Tuning an antibody Fv against the Sporomusa regulator Xre

The target was the HTH-type transcriptional regulator Xre from Sporomusa: MLGERLKQLREKKKLTQQEMANLLGIARGTYAHYEINSREPDNATLGRLADFFGVTTDELLGRQKNTQVDKEISQEELTKLFESLSPEEQKAFLIKHIIPILGDDHRSK

The starting binder was an antibody Fv with these chains: VH: EVQLVESGGGLVKPGGSLKLSCAASGFTFSYYAMSWVRQTPEKRLEWVAMIKHDGSKKYYPDSVKGRFTISRDNAKNTLYLQMSSLRSEDTAMYYCARGMLQPVYDYWGQGTLVTVSA VL: DIQMTQSPASQSASLGESVTITCLASQTIDTNLAWYQQKPGKSPQLLIYAARVLQDGVPSRFSGSGSGTKFSFKISSLQAEDFVSYYCQQFKTLPTTFGGGTKLEIK

Backbone model:
Amino acid sequence: MLGERLKQLREKKKLTQQEMANLLGIARGTYAHYEINSREPDNATLGRLADFFGVTTDELLGRQKNTQVDKEISQEELTKLFESLSPEEQKAFLIKHIIPILGDDHRSK
Amino acid sequence: EVQLVESGGGLVKPGGSLKLSCAASGFTFSYYAMSWVRQTPEKRLEWVAMIKHDGSKKYYPDSVKGRFTISRDNAKNTLYLQMSSLRSEDTAMYYCARGMLQPVYDYWGQGTLVTVSA
Amino acid sequence: DIQMTQSPASQSASLGESVTITCLASQTIDTNLAWYQQKPGKSPQLLIYAARVLQDGVPSRFSGSGSGTKFSFKISSLQAEDFVSYYCQQFKTLPTTFGGGTKLEIK
């Protein structure tokens, strides 16, 4: 979630919430709402925050680290994704997600 | 690579006008508030204008309010300063500066010289 | 408007020494202070923001401290490239304002 990443990155730079709010030109309480995910910054502010922390906006939002197939994906999209994998990747995917039929836990990573 | 390149400076008589430009590259220009900051012959730094990322608000100190107009064209990644009613005390090197998150300037251009002399 | 009084206006020092530059604000600016370095013929470069946080890529011999109205900037173990000009800036309120500058000269 965005709020947890903002907190981690802010603390790495050794900034307080008040100092971060000052840099953004907002009240500390408003910034605190970003860190607890009760309010999101607009796209321009998000872009500047990403640049300031030296990360991408996807990294800041956590999008790049979503490697699991746990989102709602249409059956067509899942089929296309599966077909784009190599035979070894397809096998690993089937073992991880499909083969509980045998009652065995075949984990691959 | 973030780059800011000012142009349009020159010699002008008191009461005259001049328009400065700043070409921006290497970053998403439309995300950032931009400022003009000048440095006098005495080496004093003075902020002269700021514009929000979307152009919705413009800010000036009293020393230039009503004479200078900051503007931006986000489609062309260009910042402008229209100066009018110029005075000798406006003689300075004019810098284009990117506001990091507030008017804390993490990138500056090379500057363009404006000389106001009779 | 908030006035920034920077001292000294000039300072001589030798290689390897330490120097301290001071900025006084006419009213509290909390930690809303930045420090810039300016080499001859070049534009200013940000060194420190939030009174004490080094900009990425700035050597650790540079440091800043203070809050409220009194701020200090220190260079330890001076190197040849450090003998240039330095400015503080308050960014709590518009108009954002700069100190008068300090020129650091080699003895």

Every structure and outcome here was predicted by computer, and none came from an experiment. Binder residues carry a VH or VL label and are numbered sequentially along each chain, not by an antibody scheme.

The site joined two mostly helical stretches of Xre, roughly Lys13 to Gly25 and Asp42 to Phe52. Its middle was hydrophobic, with Leu23, Leu24 and Phe52 covered by VH Met100, VH Leu101, VL Tyr49 and VL Phe91. On one side, VH Tyr31 and Tyr32 met the target helix bearing Arg48 and Asp51. On the other, the VL loops made polar contacts with target Lys13, Glu19 and Asn22. Each new design was built on the best so far, called the baseline, and compared with it.

The first design, VH Y32V + VL V53I, scored below the starting Fv. VH Tyr32, in CDR-H1, had rested against target Arg48 and Asp51 and hydrogen bonded to the latter, while VL Val53, in CDR-L2, had touched target Leu15. The model could not place the variant reliably, so its contacts were unknown. Valine may have been too short to replace the ring, but the bulkier isoleucine could also have contributed.

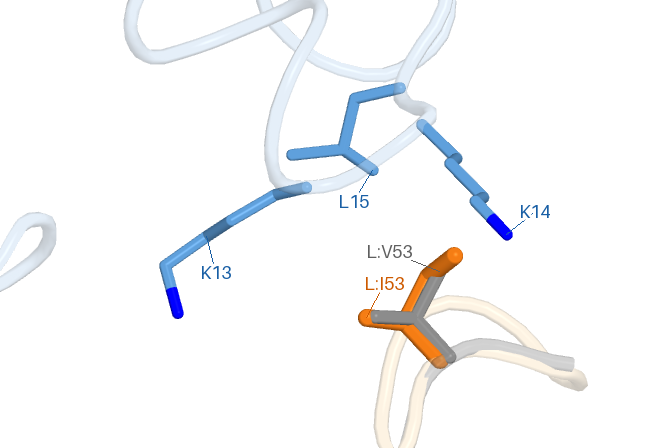
VL V53I beside target Lys13, Lys14 and Leu15, with the old side chain in gray, the new one in orange and the target in blue. In every panel, a dashed line is a polar contact in that particular model; some don't hold up in repeat predictions, and the text doesn't count them.

VH Y32D + VL N32D was far less likely to bind, by the model. VL Asn32, in CDR-L1, had hydrogen bonded to target Asn22. Again no dependable pose emerged. Each mutation put a negative charge near an acidic part of Xre, around Asp51 for VH and Glu19 for VL, so repulsion was a plausible cause.

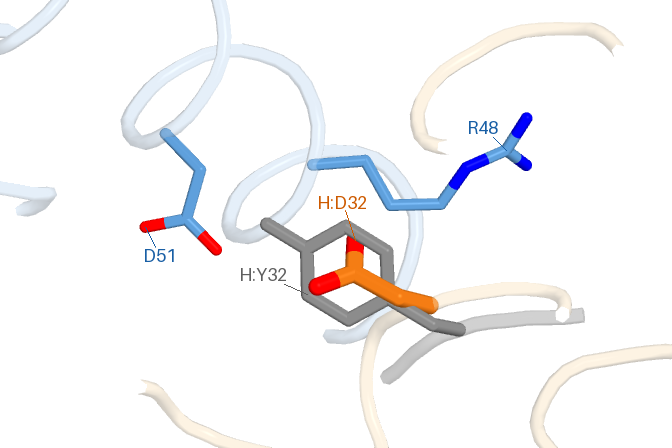
VH Y32D with target Arg48 and Asp51.

VH Q102Y + VL R52H scored above the starting Fv and became the baseline. In CDR-H3, VH Tyr102 kept the glutamine's backbone-to-backbone hydrogen bond with target Leu23, while its packing moved from Leu23 and Gly25 to Leu24 and Gly25. In CDR-L2, VL Arg52 had formed a salt bridge with target Glu19 and a hydrogen bond to the Lys14 backbone; histidine simply hydrogen bonded to Glu19. An aromatic ring may have suited the nonpolar surface at target Leu24, though neither mutation was tested alone.

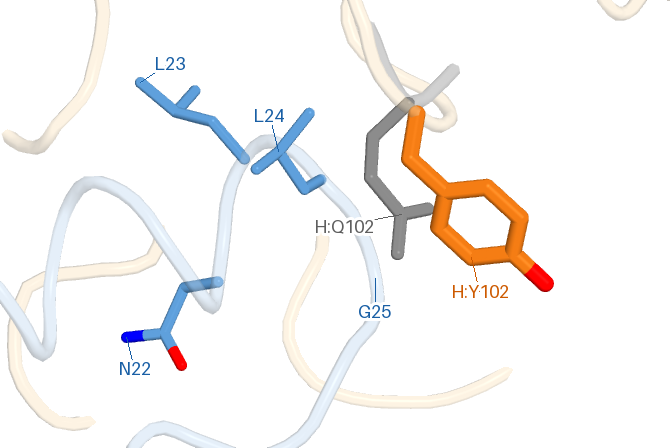
VH Q102Y alongside target Asn22, Leu23, Leu24 and Gly25.

VH L101I + VH Y102F was predicted to destabilize the complex. VH Leu101 had reached target Leu23, Leu24, Arg48 and Phe52, and isoleucine, which branches closer to the backbone, no longer reached Arg48. VH Phe102 retained the backbone bond and the contact with target Gly25 but lost Leu24. Both conservative changes seemed to loosen the fit of CDR-H3, and both were dropped.

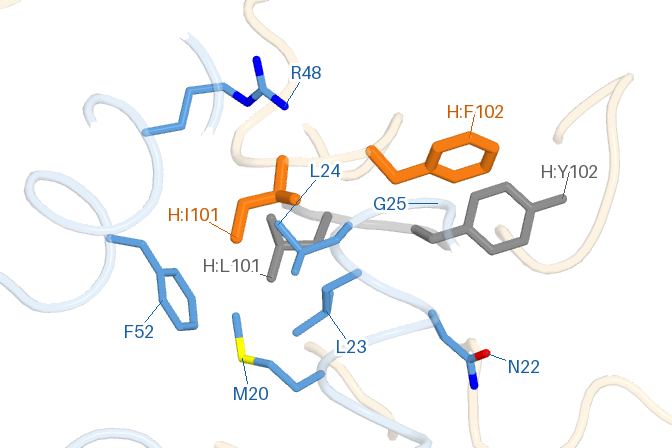
VH L101I + VH Y102F among target residues including Leu23, Leu24, Gly25, Arg48 and Phe52.

With VH H53L + VH Y102R, the Fv scored below the baseline. VH His53, in CDR-H2, had sat against target Ala44, which leucine only grazed. VH Arg102 lay along target Asn22 through Gly25 and added a hydrogen bond to the Asn22 backbone. Farther off, VL Tyr49 traded its contact with target Leu15 for a hydrogen bond to Lys13, and VL His52 picked up target Lys14. The new contacts may not have repaid the lost nonpolar packing, or the cost of partly burying a charge.

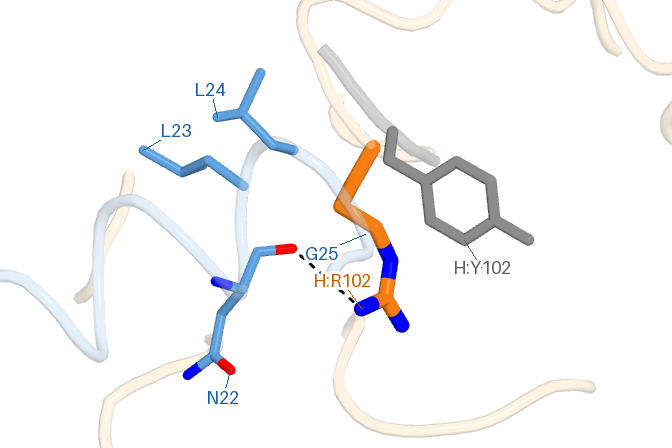
VH Y102R and the target stretch from Asn22 to Gly25.

The single mutation VH Y31D made binding less likely, by the model. Aspartate preserved the hydrogen bond from this CDR-H1 residue's backbone to target Arg48 and still touched Ala44, but it lost the tyrosine's contact with Gly47. Alanine and glycine leave a shallow patch on a helix, which a broad ring probably covered better than a small charged group.

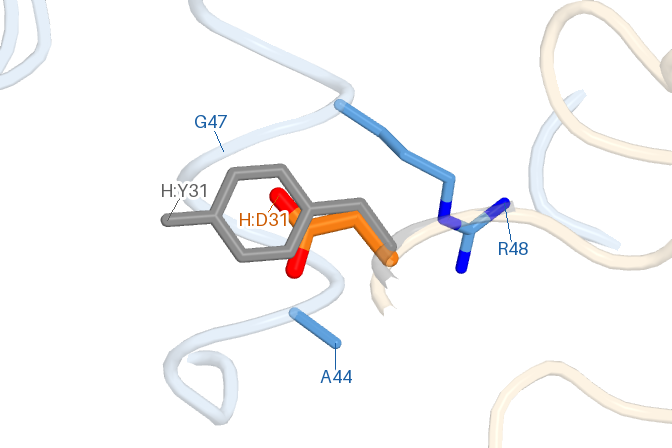
VH Y31D near target Ala44, Gly47 and Arg48, with the old binder overlaid on the new pose.

VH Y32D + VL D56E scored below the baseline. Where VH Tyr32 had leaned on target Arg48 and hydrogen bonded to Asp51, aspartate now placed its negative charge close to that of Asp51. VL Asp56, in CDR-L2, had formed a salt bridge with target Lys13, yet the longer glutamate hardly met that lysine. VH Tyr31 also lost its backbone bond to target Arg48, and VH Tyr102 came off target Leu24. Poorer charge pairing at both edges was a likely explanation.

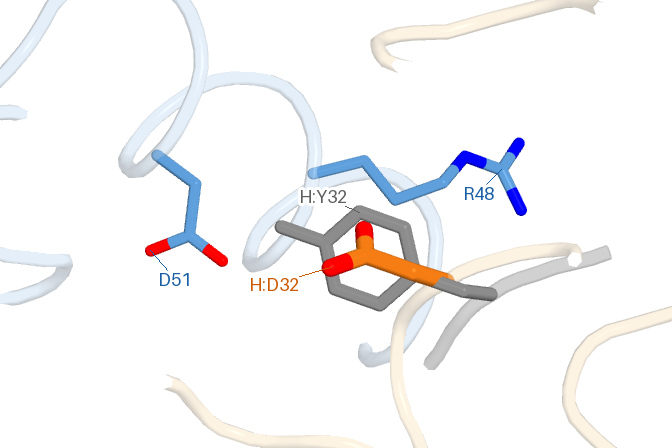
VH Y32D shown next to target Arg48 and Asp51.

VH Y32F was predicted to stabilize the complex and was carried forward. Removing the hydroxyl cost the hydrogen bond to target Asp51, but the ring packed against both Arg48 and Asp51. VH Arg98, at the base of CDR-H3, now formed a salt bridge with that aspartate, and VL His52 settled against target Glu19. The hydroxyl may have been keeping Asp51 from a better partner. The gain came even though the negatively charged VH Asp106 also ended up near target Asp51.

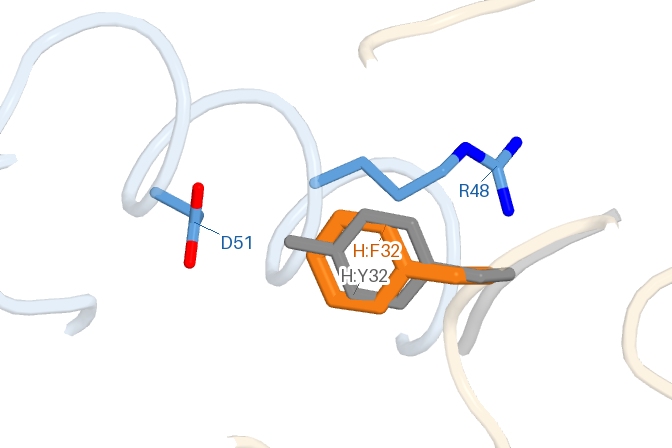
VH Y32F with target Arg48 and Asp51.

VH R98H + VH Y102N scored far below this new baseline. Histidine, shorter than arginine and mostly neutral, lost the salt bridge to target Asp51 and found no lasting contact. VH Asn102 kept the backbone bond to target Leu23 and added a bond to the Asn22 backbone, but packed against Leu23 in place of Leu24 and Gly25. VL His52 also stopped packing against target Glu19. The missing charge pair and the missing ring could each have mattered.

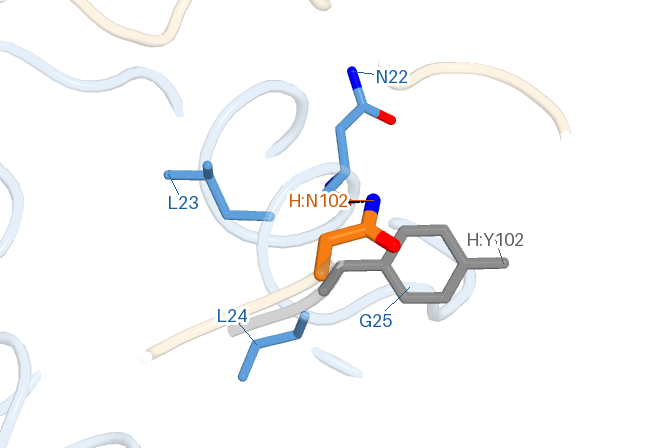
VH Y102N beside target Asn22, Leu23, Leu24 and Gly25.

VH V104M + VL A50K left the Fv much less likely to bind, by the model. VH Val104, in CDR-H3, had only brushed target Leu23, and VL Ala50, in CDR-L2, had been tucked against target Glu19. Lysine might seem a natural partner for that glutamate, but the variant had no trustworthy pose. There may have been too little room for one or both of the longer side chains.

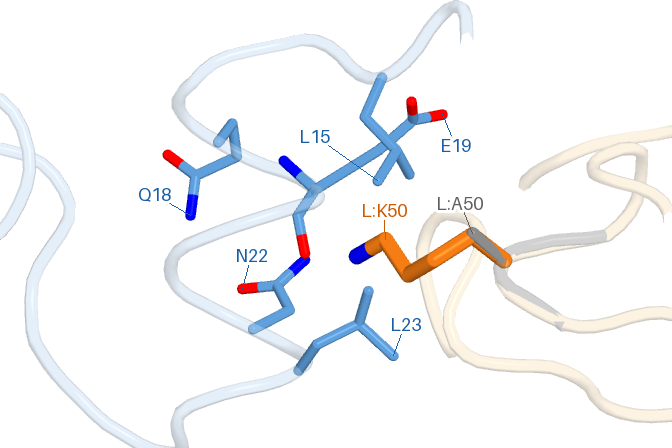
VL A50K overlaid on the earlier design's pose, with target Leu15, Gln18, Glu19, Asn22 and Leu23.

VH Y31H + VH F32D was predicted to destabilize the complex severely. VH His31 touched target Ala44 but lost Gly47 and the backbone bond to Arg48. VH Asp32 scarcely reached target Arg48, and the salt bridge from VH Arg98 to target Asp51 disappeared. Together with the earlier CDR-H1 variants, this suggested that the target helix was best covered by two large aromatic rings.

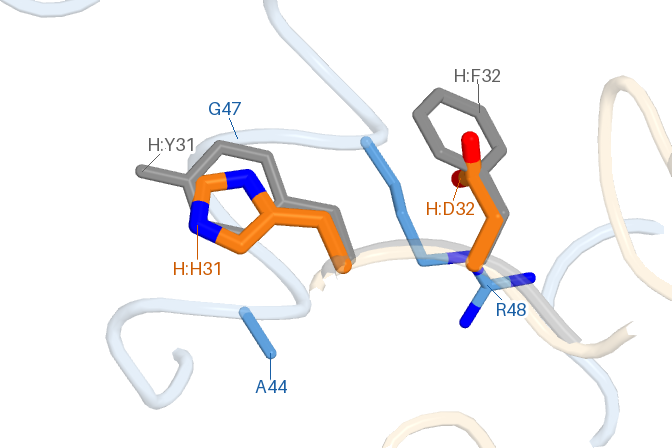
VH Y31H + VH F32D near target Ala44, Gly47 and Arg48, with the old binder overlaid on the new pose.

VH F32L + VH R98W scored far below the baseline. These mutations removed both the ring lying against target Arg48 and Asp51 and the positive charge paired with Asp51. The predicted pose was too uncertain to read. Tryptophan cannot form a salt bridge, and leucine may have been a poor substitute for a flat ring.

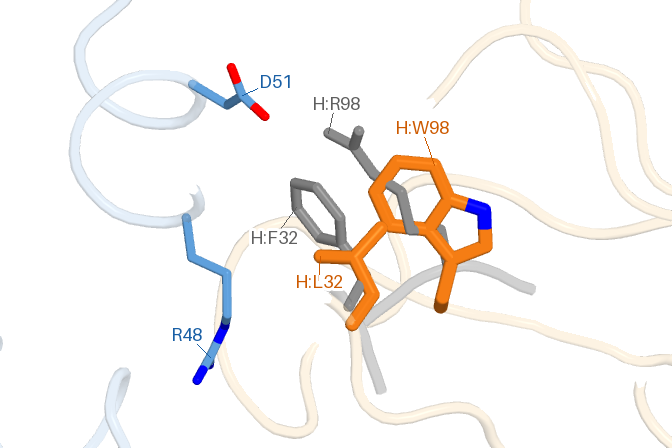
VH F32L + VH R98W with target Arg48 and Asp51.

VH K52E scored about level with the baseline and was not kept. Neither lysine nor glutamate at this CDR-H2 position made a consistent contact with Xre, which probably explained why reversing the charge mattered so little.

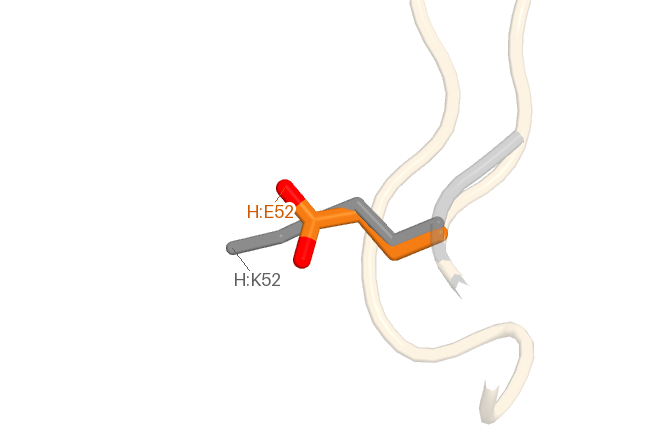
VH K52E, with no target residue near enough to be drawn.

VH K52E + VH P103L was far more likely to bind, by the model, and both mutations entered the baseline. Neither position held a steady contact with Xre before or after. However, the backbone of VH Leu101 gained a hydrogen bond to target Arg48, while VL His52 lost its packing against target Glu19. Since VH K52E alone had changed little, the gain pointed to VH P103L, by itself or in concert with the glutamate. Proline restricts the backbone, so replacing it may have let CDR-H3 settle into a better shape.

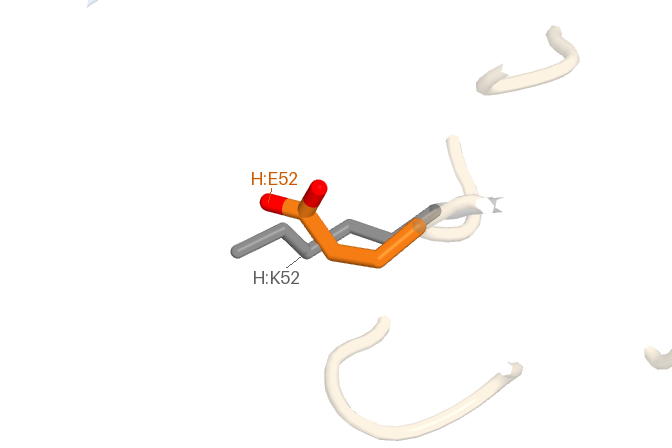
The VH K52E mutation of this pair, with no target residue within drawing range.

VH M100P was predicted to destabilize the complex. Proline still touched target Phe52, as methionine had, but the neighboring VH Leu101 lost its backbone bond to target Arg48 and its packing against Arg48 and Leu49. The harm therefore seemed to come through the shape of CDR-H3.

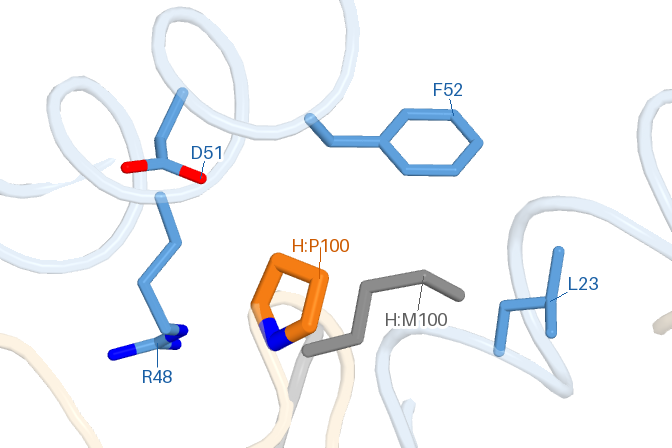
VH M100P among target Leu23, Arg48, Asp51 and Phe52.

VL Y49R + VL A50S scored far below the baseline. VL Tyr49, a framework residue, had spanned target Leu15, Leu23 and Phe52, while VL Ala50 had lightly touched target Leu15 and Glu19. The model found no convincing placement for the variant. A charged arginine would be a poor match for that hydrophobic patch, although a cost from the serine could not be excluded.

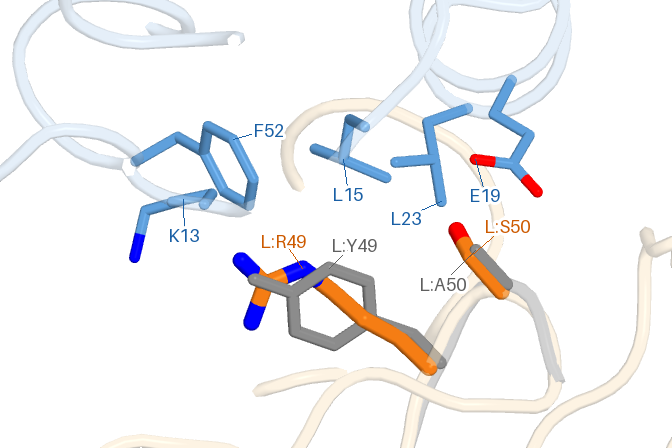
VL Y49R + VL A50S overlaid on the earlier design's pose, with target Lys13, Leu15, Glu19, Leu23 and Phe52.

The best design overall carried VH Y32F + VH K52E + VH Q102Y + VH P103L + VL R52H. It scored far above the starting Fv, and its interface was predicted with confidence.

Its sequence was: VH: EVQLVESGGGLVKPGGSLKLSCAASGFTFSYFAMSWVRQTPEKRLEWVAMIEHDGSKKYYPDSVKGRFTISRDNAKNTLYLQMSSLRSEDTAMYYCARGMLYLVYDYWGQGTLVTVSA VL: DIQMTQSPASQSASLGESVTITCLASQTIDTNLAWYQQKPGKSPQLLIYAAHVLQDGVPSRFSGSGSGTKFSFKISSLQAEDFVSYYCQQFKTLPTTFGGGTKLEIK

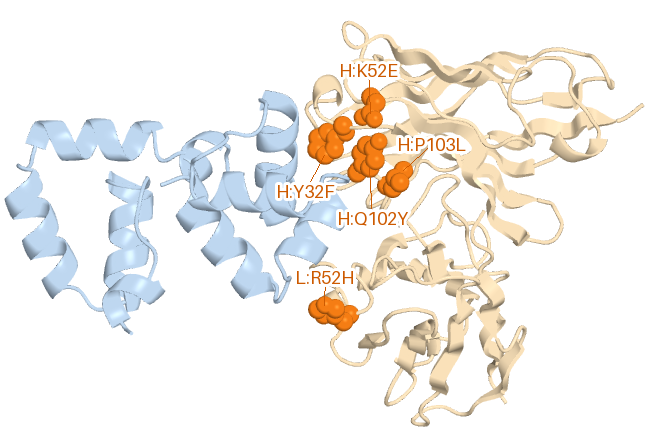
The whole final complex, with Xre in pale blue, the Fv in pale orange and the side chains that differ from the start as orange spheres.

The predictions favored a binder that covered Xre's Leu15, Leu23, Leu24 and Phe52 with nonpolar and aromatic side chains, notably VH Leu101, VH Tyr102 and VL Tyr49. They also favored a CDR-H3 whose backbone could hydrogen bond to target Leu23 and Arg48, with no proline at VH 100 or 103. Along the target helix from Ala44 to Asp51, the preferred arrangement was tyrosine at VH 31, phenylalanine at VH 32 and an arginine at VH 98 to pair with Asp51. At the opposite edge, VL Asp56 met target Lys13, VL Thr31 and His52 met target Glu19, and VL Asn32 met target Asn22.

The predictions argued against aspartate at VH 31 or 32, against giving up VH Arg98, and against long, positively charged side chains at VL 49 or 50, though most of that evidence came from paired mutations. They also suggested looking beyond the direct contacts, since a loop residue that made none of its own could still affect how its neighbors met Xre.